# Mutational analysis of a minibinder against a DUF3861 domain-containing protein

The target is a DUF3861 domain-containing protein from Alphaproteobacteria.

Target sequence: MRREMMPSYSIIVTPHTPDQVPFRFEVRTHDDLKEIIGKVSAKGWFDEEETKAFCVGLKLFSGVMLKHRQHSLFAEFLAPFGAFMKTLKTWS

Starting binder sequence: SEEEEELEREVRELEQEAIALEIRDFFHSEGLLEDLEELIEAARRILAKIEAAPPGEAAERMRRRAEEALELAEETKERAEERERRRRQ

A model of the two together, with the target as the first chain:
């Protein structure tokens, strides 16, 4: 049942612009992105690529924000973002 | 007072953590139930401190805020527990 190690992802951005090179970074997350993408996809709001971008974007942003939730940048945003996420959870 | 300021800080931190765990619930984060249990116990301890503090408008506001954070944590825990029960089926 319990996994020994939660999933970890490498994000690689490959520009299609000449003379730009790919760059990468690691995301240490315990979340199952495939499951989350499946949940959002089932709502039918976005096409396949938009759904992936939406879910990955949500995870990447929220991970940084939650790690630094005391930072003044996020002080007044945490609550409205939480309300938005709650709406996503309950919209079906 | 310094004690009131510290208690206000604890209430603010409780509120923020309850929202953070509710966000983590969307992602089915590992360790969520354990963290919710710890937060609920922290909320009860903070409420006890508020009850022991001098009565007044500040204490009443802090109590409502802590109670709302506790409610959110409990609702999140119920959702997370139901999700875990469904996975076992």
């Amino acid at each position: 049942m319990r996994r020994e190690m939660m999933p970890s992802y490498s994000i690689i951005v490959t520009p299609h612009t000449p003379d730009q090179v790919p760059f990468r970074f690691e995301v240490r997350t315990h979340d199952d992105l495939k499951e989350i993408i499946g949940k959002v996809s089932a709502k039918g709001w976005f096409d396949e690529e938009e759904t992936k971008a939406f879910c990955v974007g949500l995870k990447l942003f929220s991970g940084v924000m939650l790690k630094h939730r005391q930072h003044s940048l996020f002080a007044e945003f945490l609550a409205p973002f939480g309300a938005f996420m709650k709406t996503l959870k309950t919209w079906s | 007072s310094e004690e009131e300021e510290e208690l206000e800080r604890e209430v603010r931190e409780l509120e923020q953590e309850a929202i953070a765990l509710e966000i983590r619930d969307f992602f089915h984060s590992e360790g969520l139930l354990e963290d919710l249990e710890e937060l609920i116990e922290a909320a009860r301890r903070i409420l006890a401190k508020i009850e022991a503090a001098p009565p007044g408008e500040a204490a009443e506001r802090m109590r409502r805020r802590a109670e709302e954070a506790l409610e959110l944590a409990e609702e999140t825990k119920e959702r997370a527990e139901e999700r875990e029960r469904r996975r076992r089926q």

All structures and outcomes described here come from computational prediction, not from measurement.

## 1. A20T and E22L

In the binder's first helix, A20 rests against target R69, while E22 touches target K86 and holds K89 through a salt bridge and a backbone hydrogen bond. The two mutations leave predicted binding about the same, so the starting design remains the baseline.

T20 reaches target L66 and hydrogen-bonds to R69, whereas L22 leaves both lysines for G82. The gains and losses may cancel, or these contacts may contribute little.

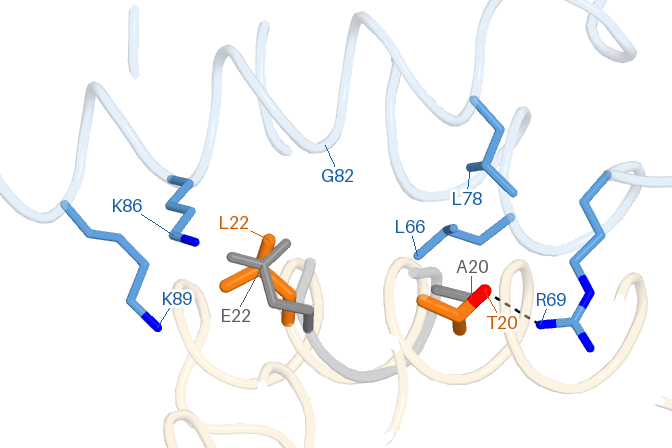
E22L and A20T near target L66, R69, G82, K86 and K89, with old side chains in gray, new ones in orange and target residues in blue. Dashes in these pictures mark polar contacts in a single prediction; the description keeps to bonds found in a majority of the models.

## 2. L36A and R79S

Binder L36, in helix 2, has no stable contact with the target, and R79, in helix 3, lies near the positive charge of target K89. The modelled interaction gets stronger, and this candidate becomes the baseline.

Neither new residue steadily engages the target, and the binder loses E22's backbone hydrogen bond to K89 and R87's salt bridge to target E35. Relief of repulsion near K89 is a plausible explanation, although L36A could act indirectly.

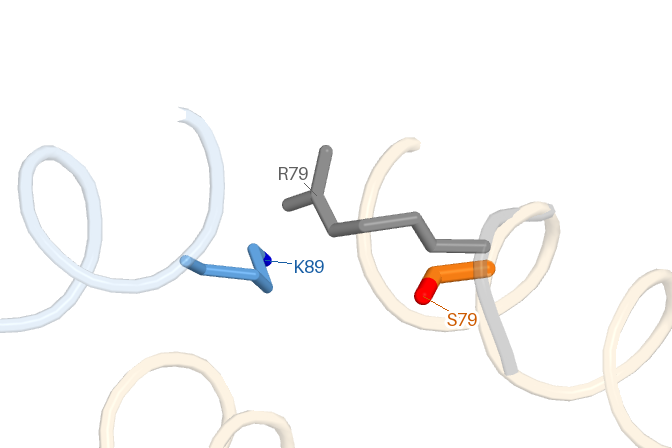
R79S beside target K89.

## 3. E22D, F26M and D35Q

Binder E22 touches target K86 and pairs with K89, while D35 has no steady partner. Binder F26 sits among target I36, L58, M85, L88 and K89, with a backbone hydrogen bond to K39. The predicted effect is strongly negative, and the mutations are dropped.

D22 retains the salt bridge, but M26 loses L58 and the K39 bond. A flexible methionine probably fills this largely nonpolar site less well than an aromatic ring, though its effect is not isolated.

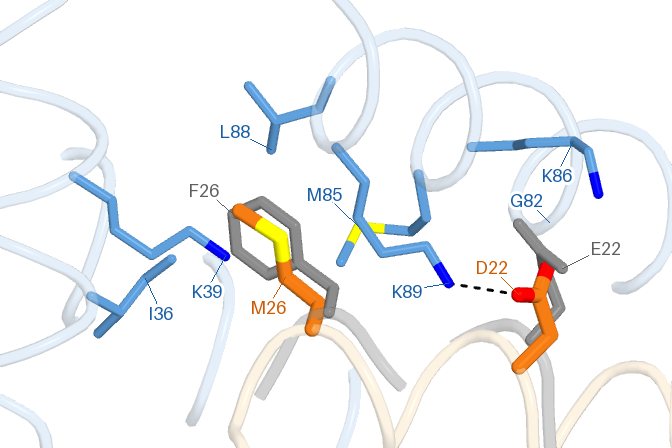
F26M and E22D with target I36, K39, M85, K86, L88 and K89.

## 4. F26Y and H28R

Binder F26 occupies the site around target M85, and H28, in the loop after helix 1, hydrogen-bonds to target E35 and K39. Together the mutations are predicted to weaken binding, so the baseline stands.

Y26 loses target I36, L58 and K39, and R28 trades both hydrogen bonds for a salt bridge to E35. The added hydroxyl may suit the site poorly, and arginine is an unlikely partner for the positive K39.

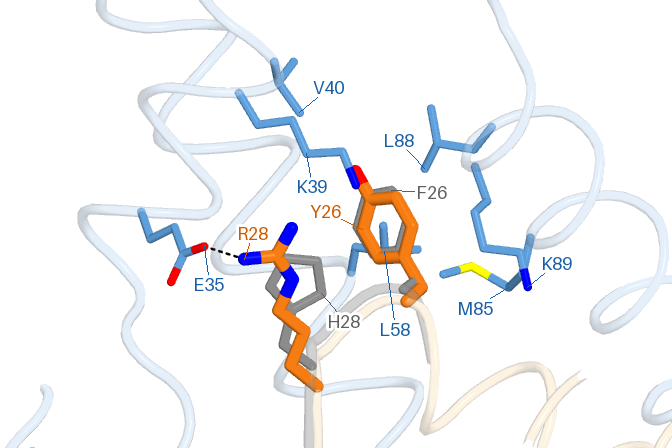
F26Y and H28R with target E35, K39, L58, M85, L88 and K89.

## 5. Q16M and D25N

In helix 1, binder Q16 hydrogen-bonds to target Q70 and lies against L78, while D25 forms a salt bridge with target K89. The modelled interaction gets weaker, and neither mutation is kept.

M16 lies along target R69, Q70 and L78 without the hydrogen bond, and the neutral N25 only grazes K89. Loss of the charge pair is a likely cost.

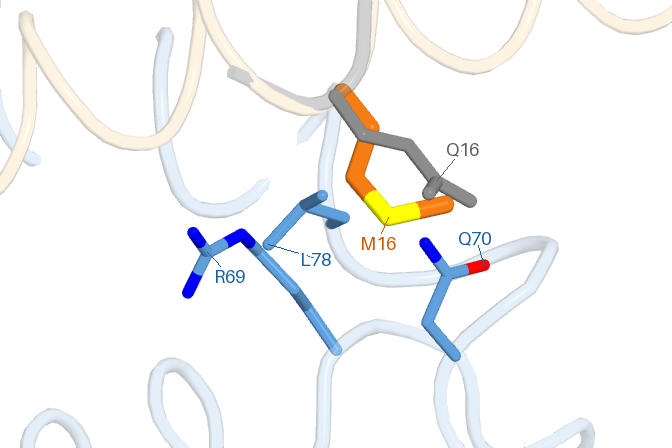
Q16M with target R69, Q70 and L78.

## 6. Q16R and R24V

This candidate replaces binder Q16, which meets target Q70 and L78, and R24, which only brushes target L66. Predicted binding is essentially unchanged, as is the baseline.

R16 makes the same contacts as M16 did, V24 stays marginal, and binder F26 gains packing against target K39. The Q70 hydrogen bond thus seems dispensable, which points tentatively to D25N as the liability in candidate 5.

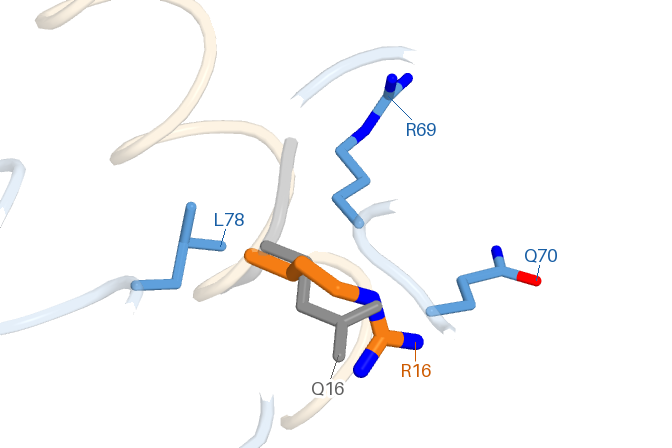
Q16R with target R69, Q70 and L78.

## 7. E22Q, F27Y and E30R

Binder E22 contacts target K86 and K89. At the end of helix 1, F27 nestles among target I36, L58, K59 and M85, and loop residue E30 leans on target H30. The predicted effect is positive, and all three mutations enter the baseline.

Y27 hydrogen-bonds to target S62 and the backbone of L58, and also reaches D31. R30 adds a hydrogen bond to target H30, while Q22 shifts to G82. Binder S29 and S79 gain hydrogen bonds to target D31 and K89, respectively. Tyrosine appears to suit a site with polar partners beside nonpolar ones, but the credit cannot be divided among the mutations.

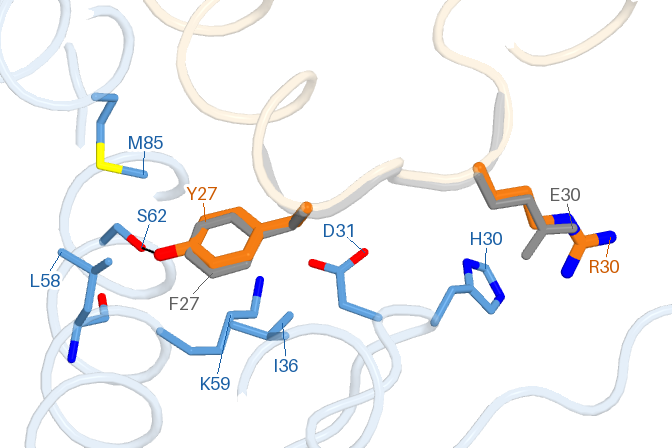
F27Y and E30R with target H30, D31, I36, L58, K59, S62 and M85.

## 8. E17D and I50V

Binder E17, in helix 1, forms a salt bridge with target R69, and I50, in helix 2, makes no lasting target contact. Shortening both side chains is predicted to strengthen binding, and both mutations are carried forward.

D17 keeps the bridge, binder Q16 now also touches R69, and V50 remains off the interface. The shorter acid may position R69 more favorably, but these small contact changes do not clearly explain the gain.

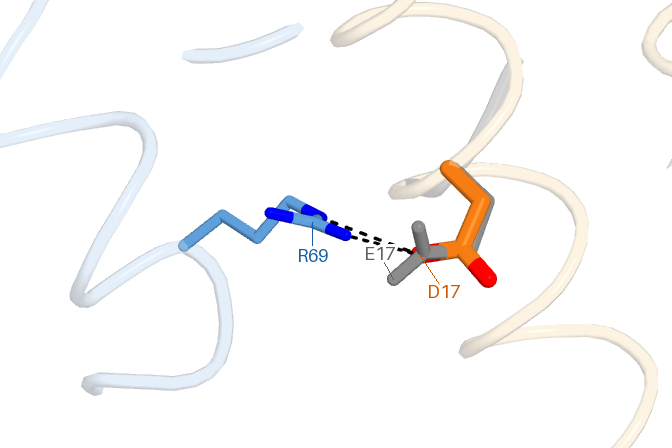
E17D beside target R69.

## 9. E13Q, R30V and E75R

Binder E13 skims target Q70, R30 rests on target H30, and E75, in helix 3, pairs with target K86. With these mutations the modelled interaction gets weaker, and the baseline is retained.

Q13 gains a hydrogen bond to Q70 and V30 still meets H30, but R75 puts a positive charge beside K86. Turning attraction into repulsion probably outweighs the new bond.

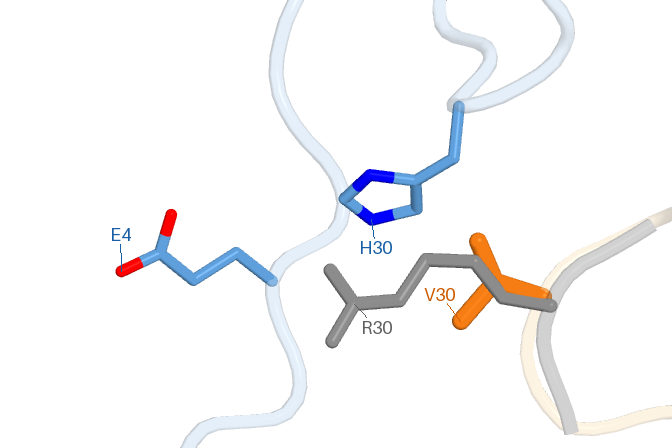
R30V with target E4 and H30.

## 10. E13R and I19L

Binder E13 has only marginal contact with target Q70, while I19, further along helix 1, sits against target L78 and A79. The predicted effect is neutral, and the candidate is not adopted.

R13 settles against Q70, and L19 keeps both of isoleucine's partners. This nonpolar patch seems to accept either aliphatic shape.

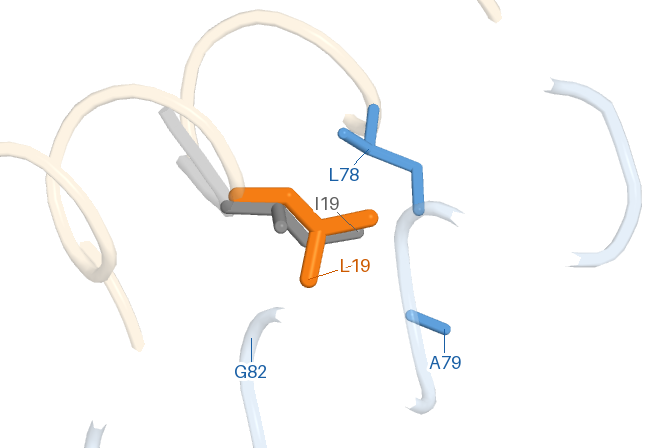
I19L with target L78, A79 and G82.

## 11. F26Y and Y27F

The binder's adjacent rings exchange identities. In the baseline, F26 contacts target K39, M85, L88 and K89, and Y27 hydrogen-bonds to target L58 and S62. The swap is predicted to weaken binding and is discarded.

Y26 keeps phenylalanine's contacts, while F27 stays in its site but loses both hydrogen bonds. Binder H28 also loses its bond to target K39. The hydroxyl appears useful at position 27, where it has partners, and finds none at 26.

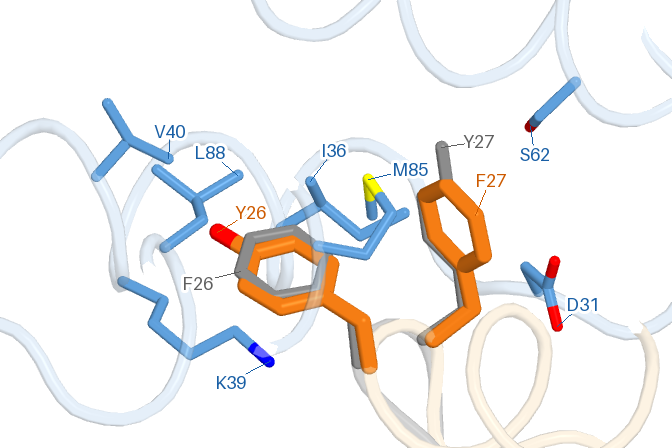
Y27F and F26Y with target D31, I36, K39, S62, M85 and L88.

## 12. D17W, Q22L and F26Y

Binder D17 pairs with target R69, Q22 lies over target G82, and F26 occupies the site by target M85 and L88. The modelled interaction gets much weaker, leaving the baseline in place.

W17 hardly reaches R69, L22 adds contact with target K86, and Y26 keeps its neighbors, though binder H28 again loses its bond to target K39. The missing salt bridge may compound a cost from F26Y.

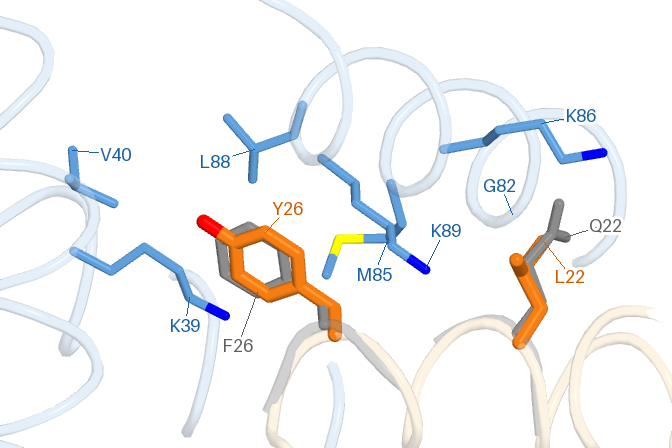
F26Y and Q22L with target K39, G82, M85, K86, L88 and K89.

## 13. D17Q, F26L and S29T

These mutations affect binder D17, paired with target R69; F26, set against target M85 and L88; and loop residue S29, hydrogen-bonded to target D31. A large negative effect is predicted, and none is retained.

The binder cannot be placed reliably in the model, so contacts offer no explanation. Removing a charge pair and an aromatic ring together could plausibly undermine the interface.

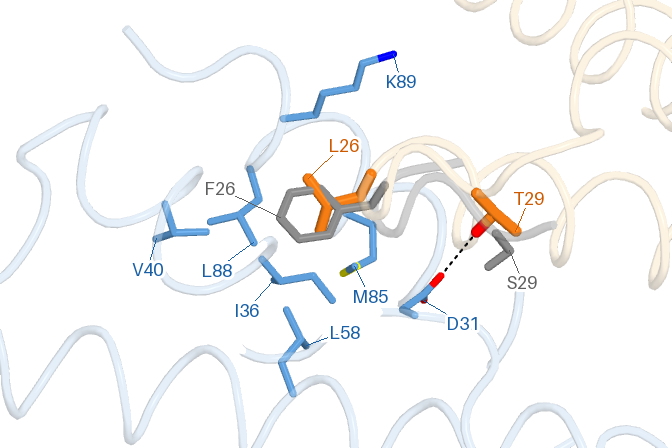
F26L and S29T with target D31, I36, L58, M85, L88 and K89.

## 14. R24S and E78R

Binder R24 makes glancing contact with target L66, and E78, in helix 3, has no consistent target partner. This pair is predicted to weaken binding and is set aside.

S24 remains peripheral and R78 stays off the interface, so the contacts do not account for the result. Altered helix stability or charge balance within the binder is one possibility.

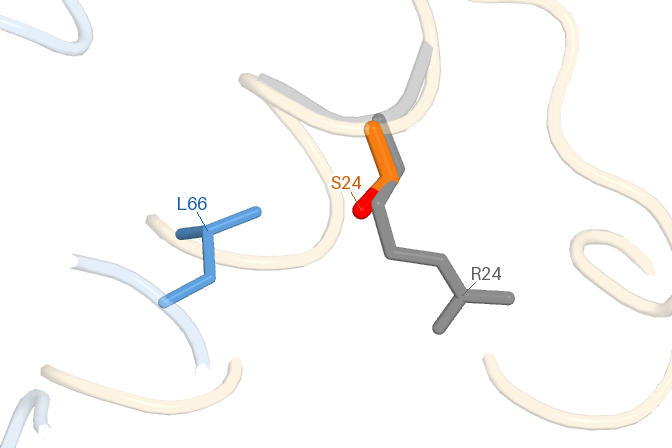
R24S beside target L66.

## 15. E13R and P55S

Binder E13 lies just within reach of target Q70, and P55 sits in a loop without steady target contact. The modelled interaction holds about level, and the baseline does not change.

R13 only brushes Q70, and S55 gains no partner. Together with candidate 10, this suggests that the charge at position 13 matters little.

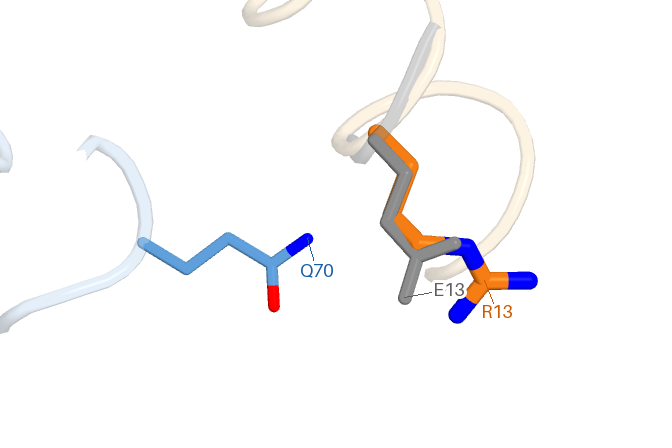
E13R beside target Q70.

## 16. I23R and R30M

Binder I23 sits against the nonpolar surface formed by target L66, F81, G82 and M85, while R30 touches target H30. The mutations are predicted to weaken binding greatly and are rejected.

R23 turns toward target D31, K59 and S62, making a salt bridge and hydrogen bonds but approaching K59's positive charge and leaving F81, G82 and M85. M30 scarcely meets H30, and the contacts of binder Q16, I19 and A20 also change. The new polar bonds probably cannot repay the loss of hydrophobic packing and the cost of burying a charge.

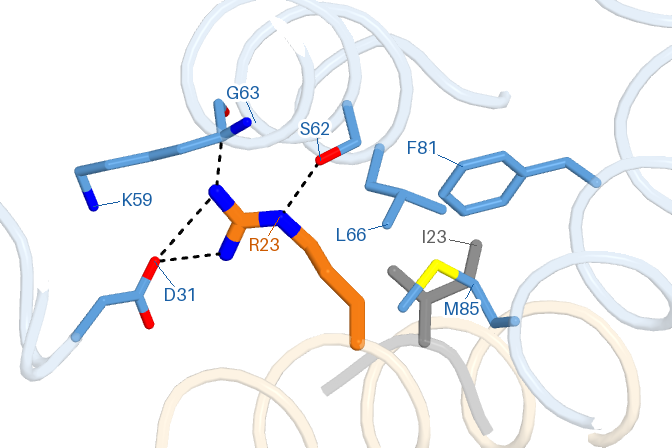
I23R with target D31, K59, S62, L66, F81 and M85.

## 17. E13M, A20L and F26Y

Along helix 1, binder E13 grazes target Q70, A20 abuts target R69, and F26 meets target K39, M85, L88 and K89. The predicted effect is large and negative, so the baseline stays.

No reliable arrangement of the complex emerges from which to read new contacts. Leucine may crowd position 20, adding to a possible penalty from F26Y.

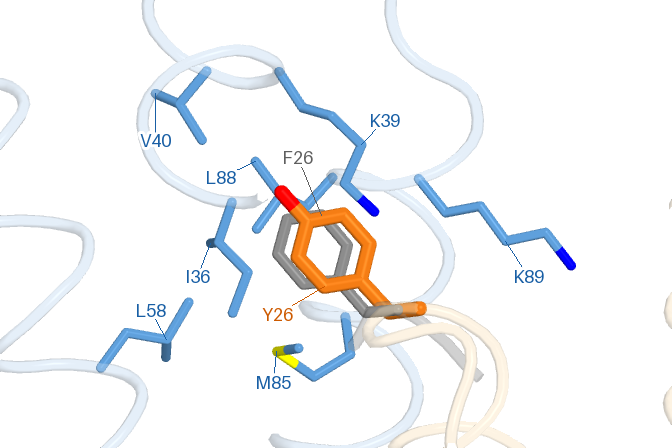
F26Y with target I36, K39, L58, M85, L88 and K89.

## 18. Q22E and R30P

Binder Q22 covers target G82, and R30 lies against target H30. Here the modelled interaction gets weaker, and the mutations are not carried forward.

E22 moves to target K86 without recovering its earlier salt bridge, and binder S79 loses its hydrogen bond to target K89. P30 still touches H30. Either the rearrangement near the lysines or proline's constraint on the loop could be responsible.

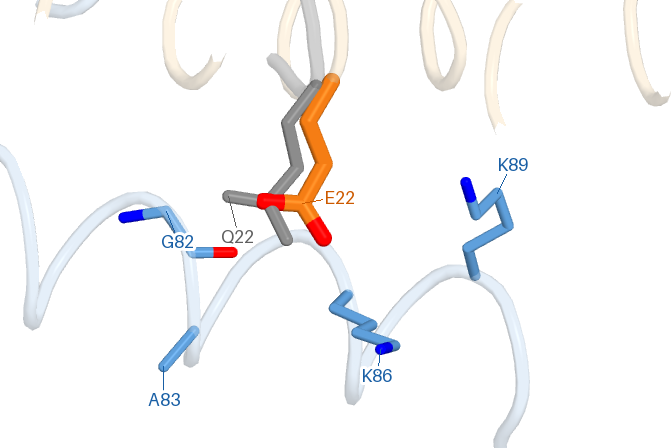
Q22E with target G82, A83, K86 and K89.

## 19. A20N and D25E

Binder A20 rests against target R69, and D25 forms a salt bridge with target K89. Enlarging both is predicted to weaken binding sharply, and the baseline is kept.

N20 adds contact with target L66, E25 preserves the bridge while lying along K89, and binder R83 pairs with target E35. These added contacts do not explain the decline. Asparagine may fit poorly where threonine seemed tolerated, or the longer acid may distort the local geometry.

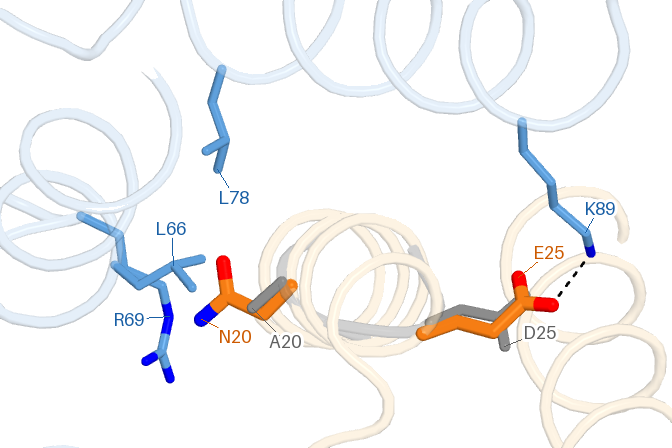
A20N and D25E with target L66, R69, L78 and K89.

## Final design and target preferences

The best design is candidate 8, which carries E17D, E22Q, F27Y, E30R, L36A, I50V and R79S. Its interface is modelled with confidence, and its predicted interaction is far stronger than that of the starting design.

Final binder sequence: SEEEEELEREVRELEQDAIALQIRDFYHSRGLLEDAEELIEAARRILAKVEAAPPGEAAERMRRRAEEALELAEETKESAEERERRRRQ

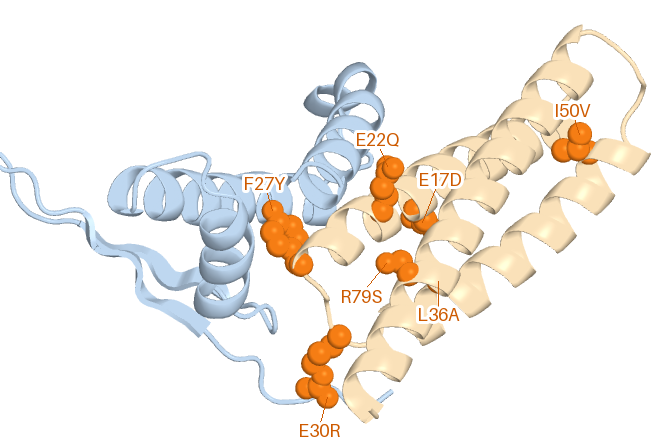
The whole final complex, with the target in pale blue, the binder in pale orange and side chains that differ from the start as orange spheres.

The predictions favor an interface carried by the binder's first helix and the following loop. At its center are aliphatic side chains at 19 and 23, facing target L78, A79, L66, F81 and M85, and phenylalanine at 26, against M85 and L88. Every candidate that replaces F26 is predicted to bind more weakly, although each carries other mutations too. Tyrosine is favored at 27, where it can hydrogen-bond to target S62 and the L58 backbone.

Around this center, the predictions favor acids opposite the target's basic residues: aspartate at 17 for R69, aspartate at 25 for K89, and glutamate at 75 for K86. The preferred binder also has a small residue at 20, neutral glutamine at 22 and serine at 79. Its loop residues H28, S29 and R30 supply polar partners for target E35, K39, D31 and H30, while binder positions 13 and 16 appear more permissive.

Because the mutations come in groups, each preference is an inference. On that basis, the predictions argue against a charge at 23, bulk at 20, replacement of F26, loss of the acids at 17, 25 and 75, and positive charges on helix 3 near target K86 and K89.